# Minibinder designs against a bacterial ArsR/SmtB family metalloregulator

The target was a bacterial metalloregulator, a transcription factor of the ArsR/SmtB family.

Target sequence: MKLLIEQLLDMLKALSDKTRFRIFWILQKADAELCVCEIIDALDENQYNVSRHLKILKFSGLVKERKQGKFVYYSISRAGTKVYQALLDMVSSISDKQLPYDAYRLKQRLARRVNGRCVIGMH

Starting minibinder: DEDIRRIERGERLAQALIRLFEEELAETPDSDRRERRLIREIIRLLKEMKEFLRQQREKLEAQ

All structures and binding effects described here were computed, not measured.

## Design 1: E35V+L45I+L60Y

The E35V+L45I+L60Y variant was predicted to bind worse than the starting design. All three positions lay on the binder's second helix, where E35 had packed against the target's I5, L45 against its L12 and L60 against its Q98. The variant had no reliable pose. Valine and isoleucine branch close to the backbone and suit helices less well than the residues they replaced, which may have contributed.

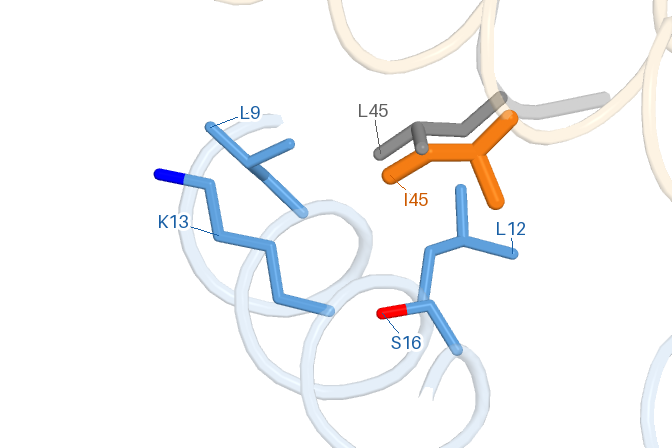
L45I beside the target's L9, L12, K13 and S16, with the old side chain in gray, the new one in orange and target residues in blue. Throughout, dashed lines are the polar contacts of just the one model drawn; the description keeps to bonds found in a majority of the models.

## Design 2: D3R+R6G+L45V

D3R+R6G+L45V weakened predicted affinity relative to the start, and the binder could not be placed with confidence. On the first helix, D3 had formed a salt bridge with the target's K97, and R6 a hydrogen bond to the backbone of its S92. Arginine would repel that lysine, glycine has no side chain to donate the bond, and valine has less reach toward the target's L12. Any of these could have been responsible.

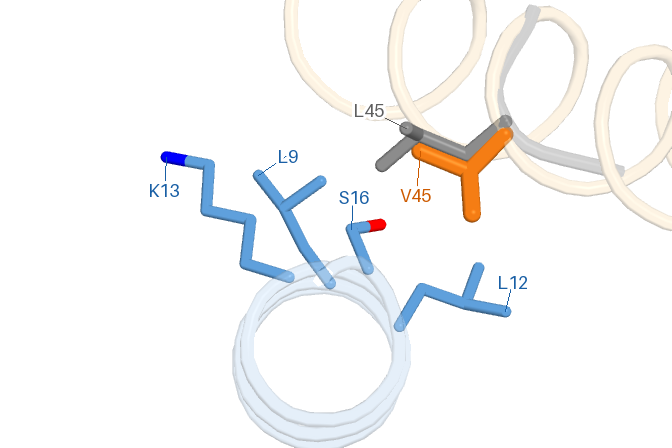
L45V laid onto the earlier design's pose, near the target's L9, L12, K13 and S16.

## Design 3: A14P+L38F+E41P

Following A14P+L38F+E41P, the binder was expected to hold the target less tightly than the starting design. A14 had grazed the target's M90, while L38 and E41 had rested on its I5 and L9. No dependable pose emerged. A proline in each helix probably disrupted backbone hydrogen bonding, so little could be learned about phenylalanine at 38.

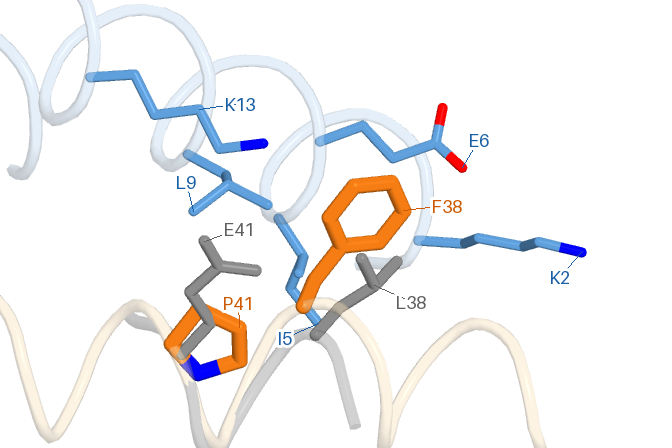
L38F and E41P laid onto the earlier design's pose, with the target's K2, I5, E6, L9 and K13.

## Design 4: L13Y+R34M

L13Y+R34M was unfavorable for predicted binding compared with the start, and left the docking uncertain. The binder's L13 had lain against the target's D89, and R34 had paired with its E6. Methionine cannot form that salt bridge, and tyrosine may have been too bulky for leucine's place.

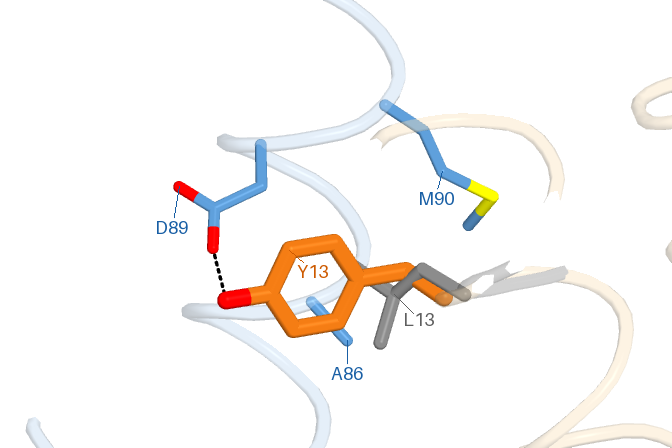
L13Y beside the target's A86, D89 and M90.

## Design 5: E41Y

The E41Y variant was modelled as binding worse than the start, with no trustworthy pose. The binder's E41 had packed on the target's L9. Although an aromatic ring might seem a good partner for leucine, this single mutation suggested that the site preferred glutamate's flexibility or its charge, perhaps because the target's K13 was nearby.

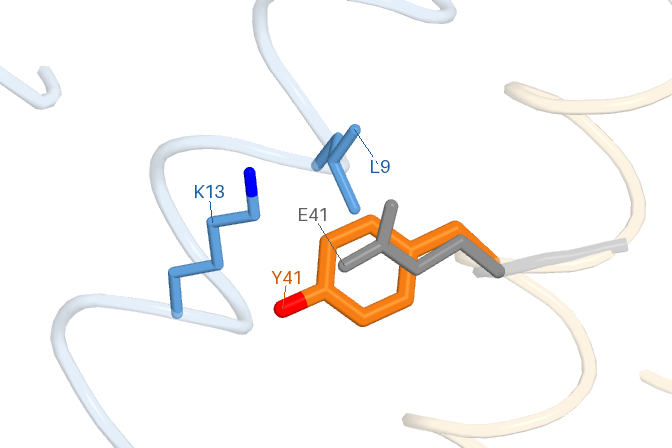
E41Y laid onto the earlier design's pose, near the target's L9 and K13.

## Design 6: L17I+E35D+L46F

L17I+E35D+L46F lowered computed affinity, so the starting design remained the best so far. L17, E35 and L46 had met the target's A86, I5 and L12, respectively. Each replacement kept the general chemistry but changed the branching, length or bulk. The complex was no longer well defined, possibly because these sites depended on shape.

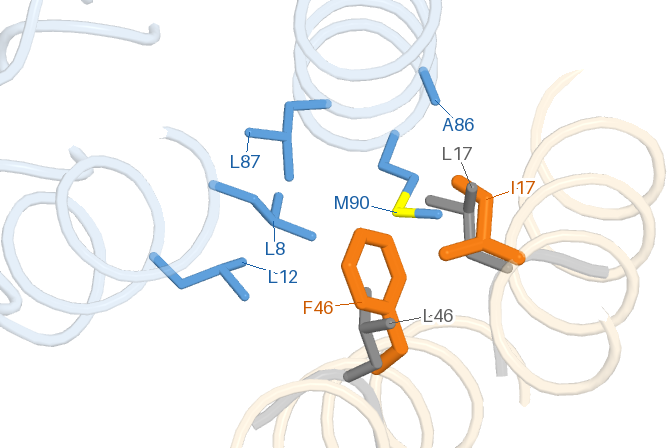
L46F and L17I among the target's L8, L12, A86, L87 and M90.

## Design 7: R34K+Q56R

Following R34K+Q56R, the binder was predicted to bind less tightly than the start, and its placement was unresolved. Lysine kept the charge of R34 but may have reached the target's E6 less well. Q56 had packed on the target's I94 and hydrogen-bonded to its Q98, an arrangement that a longer, charged arginine might not reproduce.

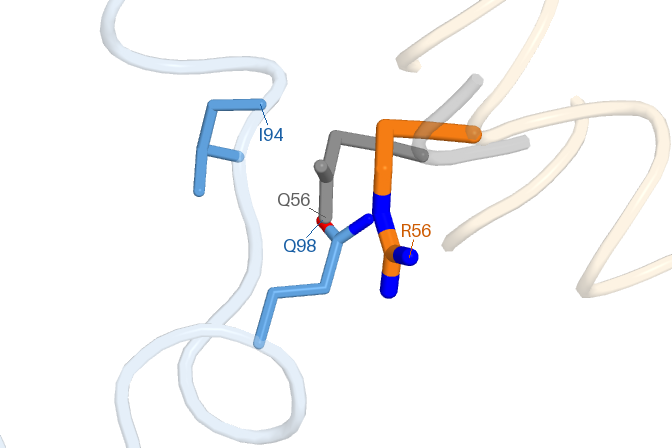
Q56R beside the target's I94 and Q98.

## Design 8: I7V

I7V was favorable for predicted binding and became the best design so far. On the first helix, isoleucine and the smaller valine both only brushed the target's S93. Elsewhere, the binder's L38 gained contact with the target's E6, while M49 lost its packing on the target's M90. The binder may have settled differently, but the contacts did not clearly explain the gain.

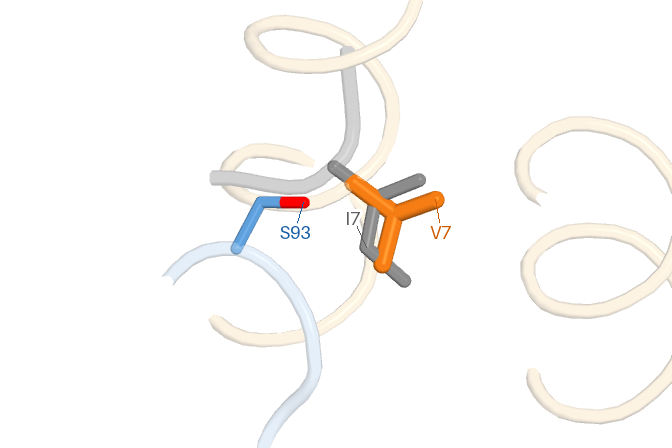
I7V beside the target's S93.

## Design 9: L13F+E35I+E41D

The L13F+E35I+E41D variant was predicted to bind far worse than the I7V design and lacked a credible pose. In that design, L13 had fitted against the target's A86, D89 and M90, with E35 on its I5 and E41 on its L9. As in design 4, a ring at 13 may have crowded the site, though the branched I35 or the shortened D41 could also have hurt.

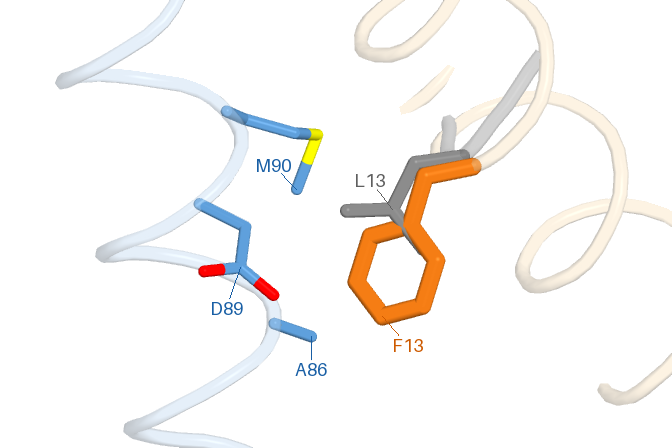
L13F beside the target's A86, D89 and M90.

## Design 10: L38I

L38I weakened predicted affinity relative to the I7V design. Isoleucine kept leucine's contacts with the target's I5 and E6 and added its L9, while the binder's M49 regained the target's M90. The extra contacts thus did not account for the result. Isoleucine's lower helix propensity was one possible cause.

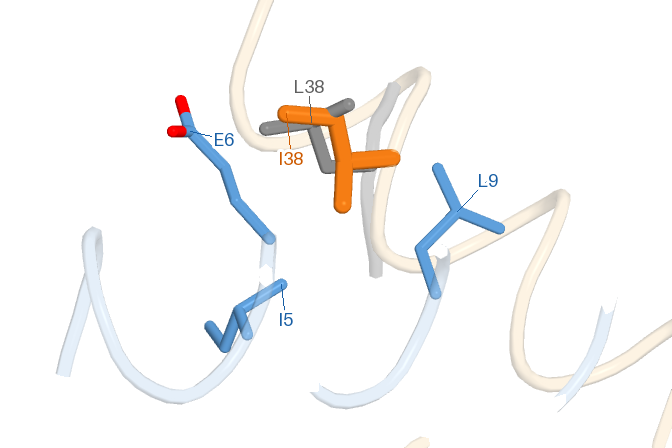
L38I against the target's I5, E6 and L9.

## Design 11: R6Y

Following R6Y, the binder was expected to bind much less tightly than the I7V design, and no convincing pose remained. R6 had donated a hydrogen bond to the backbone of the target's S92. Backbone carbonyls at a helix end attract positive groups, so a neutral, stiffer tyrosine was probably a poor substitute.

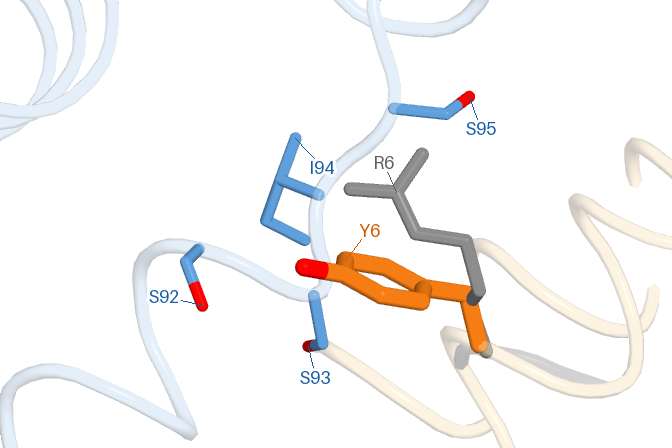
R6Y near the target's S92, S93, I94 and S95.

## Design 12: E8Q+R19D+K59I

E8Q+R19D+K59I was strongly favorable for predicted binding and was added to I7V as the best design so far. None of these binder positions, two on the first helix and one on the second, made steady contact with the target before or after. The mutations made the binder's net charge more negative and may have altered its stability, but the cause was unclear and none could be credited alone.

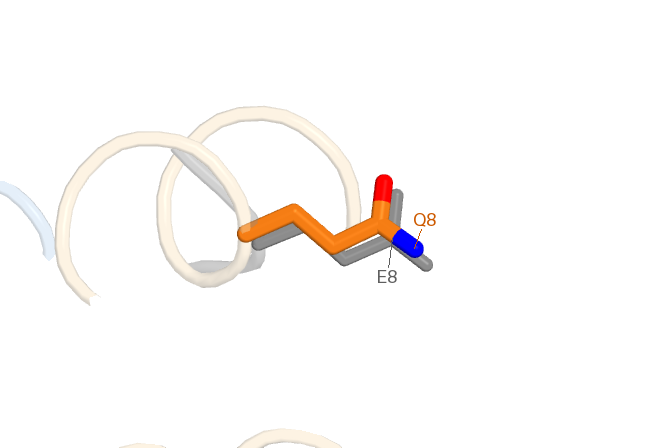
E8Q, with no target residue close enough to be drawn.

## Design 13: L45F+F52S

The L45F+F52S variant was computed to bind far worse than design 12, with its position on the target in doubt. L45 had packed on the target's L12 and K13, and F52 on the target's F21 and I94. Serine would leave much of that hydrophobic patch uncovered, while phenylalanine at 45 may have been too large.

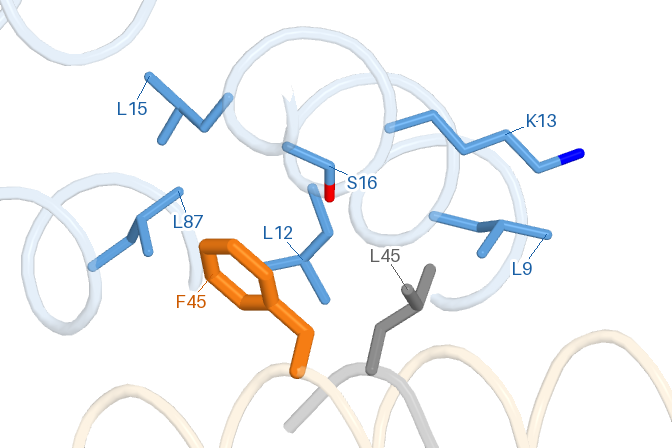
L45F among the target's L9, L12, K13, L15, S16 and L87.

## Design 14: R34K+I42A+F52M

R34K+I42A+F52M sharply reduced predicted affinity relative to design 12 and gave no reliable complex. I42 had sat among the target's I5, L8, L9 and L12, where alanine would probably leave a cavity. The variant also changed the salt-bridge partner of the target's E6 and removed the ring lying on the target's F21 and I94, so the loss could not be assigned to one site.

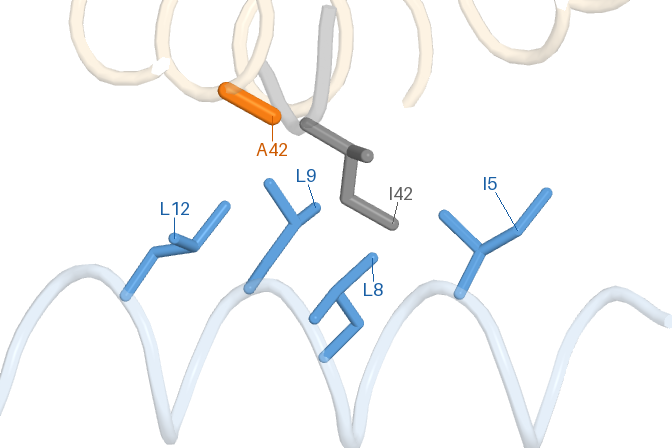
I42A facing the target's I5, L8, L9 and L12.

## Design 15: R6K+M49F

Following R6K+M49F, the binder was predicted to bind more tightly than design 12, and both mutations were carried forward. M49 had only skimmed the target's L15, F21 and M90, whereas F49 packed against the target's F21, L87, M90 and V91. K6 kept the positive charge and traded the hydrogen bond to the target's S92 for packing on its S93. The binder's A14 and E35 also gained packing on the target's M90 and K2, respectively. Better filling of a hydrophobic pocket was a plausible explanation, though M49F was never tested alone.

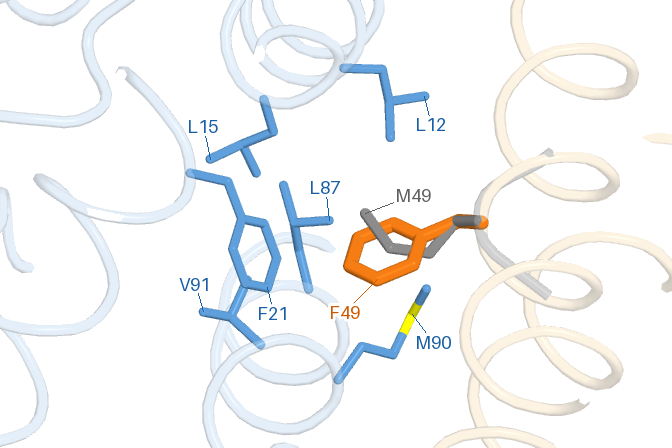
M49F among the target's L12, L15, F21, L87, M90 and V91.

## Design 16: E24D

E24D was about neutral for predicted binding, and design 15 remained the best so far. On the first helix, E24 had packed on the target's M1, while the shorter aspartate made only glancing contact with its I5. The binder's I39 also lost its packing on that I5. Neither lost contact appeared essential when position 24 stayed acidic.

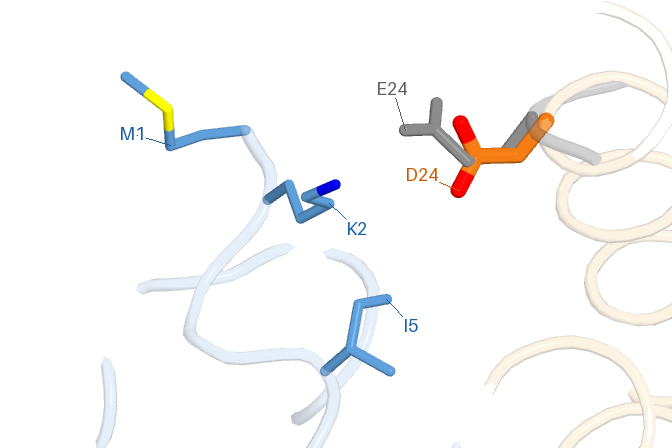
E24D near the target's M1, K2 and I5.

## Design 17: L17I+E41P+Q56M

The L17I+E41P+Q56M variant was predicted to bind far worse than design 15 and could not be docked with certainty. L17 had packed on the target's V83 and A86, E41 on its L9 and Q56 on its I94. Proline probably distorted the second helix, and methionine lacked the amide that had bonded to the target's Q98. As in design 6, the effect of L17I could not be separated.

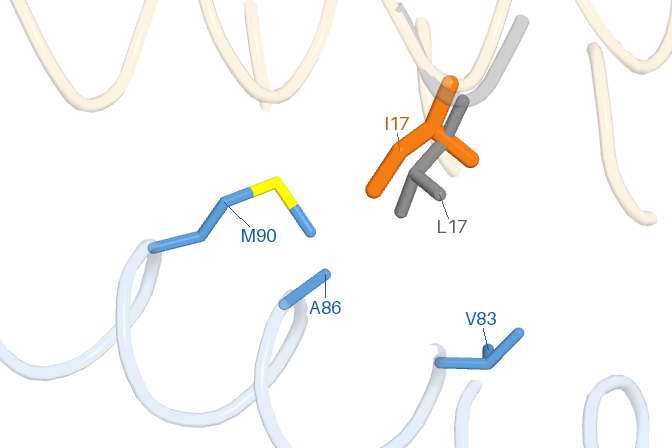
L17I beside the target's V83, A86 and M90.

## Design 18: D3W+R34L

D3W+R34L greatly weakened computed affinity relative to design 15, leaving no dependable pose. D3 had packed on the target's S95 and paired with its K97, while R34 had paired with its E6. Uncharged replacements could form neither salt bridge, which likely loosened both ends of the interface.

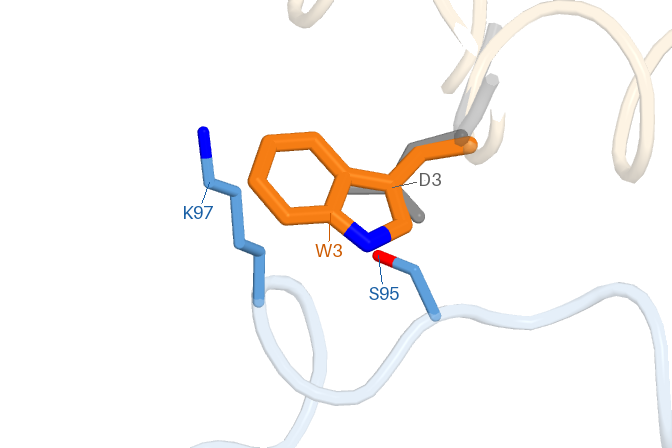
D3W near the target's S95 and K97.

## Design 19: E24I

Following E24I, the binder was expected to bind much less tightly than design 15, and its pose became uncertain. Isoleucine might have suited the target's M1, on which E24 had packed. Since aspartate had been tolerated without that packing, the position seemed to need an acidic or polar group, perhaps because it lay near the target's positively charged N-terminus.

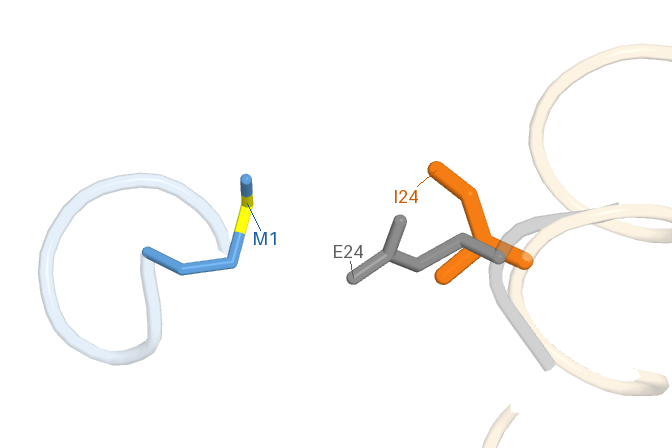
E24I beside the target's M1.

## The final design and what the target wanted

Design 15 was the best overall, combining R6K+I7V+E8Q+R19D+M49F+K59I. It had a confidently modelled interface and was predicted to bind far better than the start.

Final sequence: DEDIRKVQRGERLAQALIDLFEEELAETPDSDRRERRLIREIIRLLKEFKEFLRQQREILEAQ

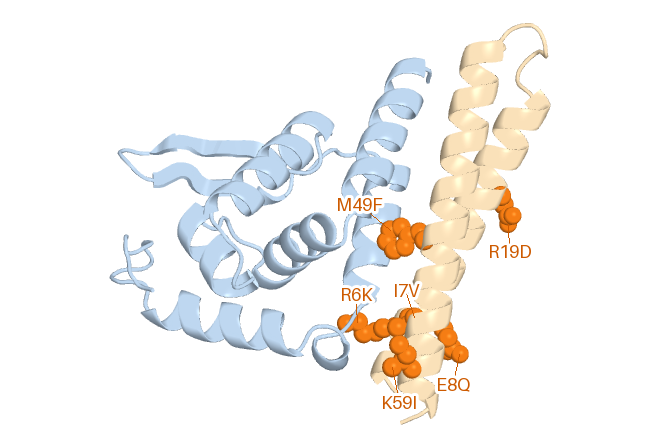
The final complex, with the target in pale blue, the binder in pale orange and the side chains that differ from the start as orange spheres.

The predictions favored a hydrophobic center on the binder's second helix. L38, I39, I42, L45 and L46 covered the target's I5, L8, L9 and L12. F49 filled the pocket at the target's F21, L87, M90 and V91, and F52 and L53 lay on its I94. From the first helix, L13, A14, L17 and the binder's own F21 covered the target's V83, A86, D89 and M90.

Around that center, the predictions favored polar side chains: D3 for the target's K97, R34 for its E6 and Q56 for its Q98, along with a positive residue at binder position 6, an acid at 24 and glutamate at 41. Positions with little or no target contact also mattered, as I7V and E8Q+R19D+K59I showed.

On their own, tyrosine at 6 or 41 and isoleucine at 24 or 38 were predicted to weaken binding. Helix prolines, broken salt bridges, rings at 13, 45 or 46 and smaller residues at 42 or 52 also looked worth avoiding, although that evidence came only from combined mutations.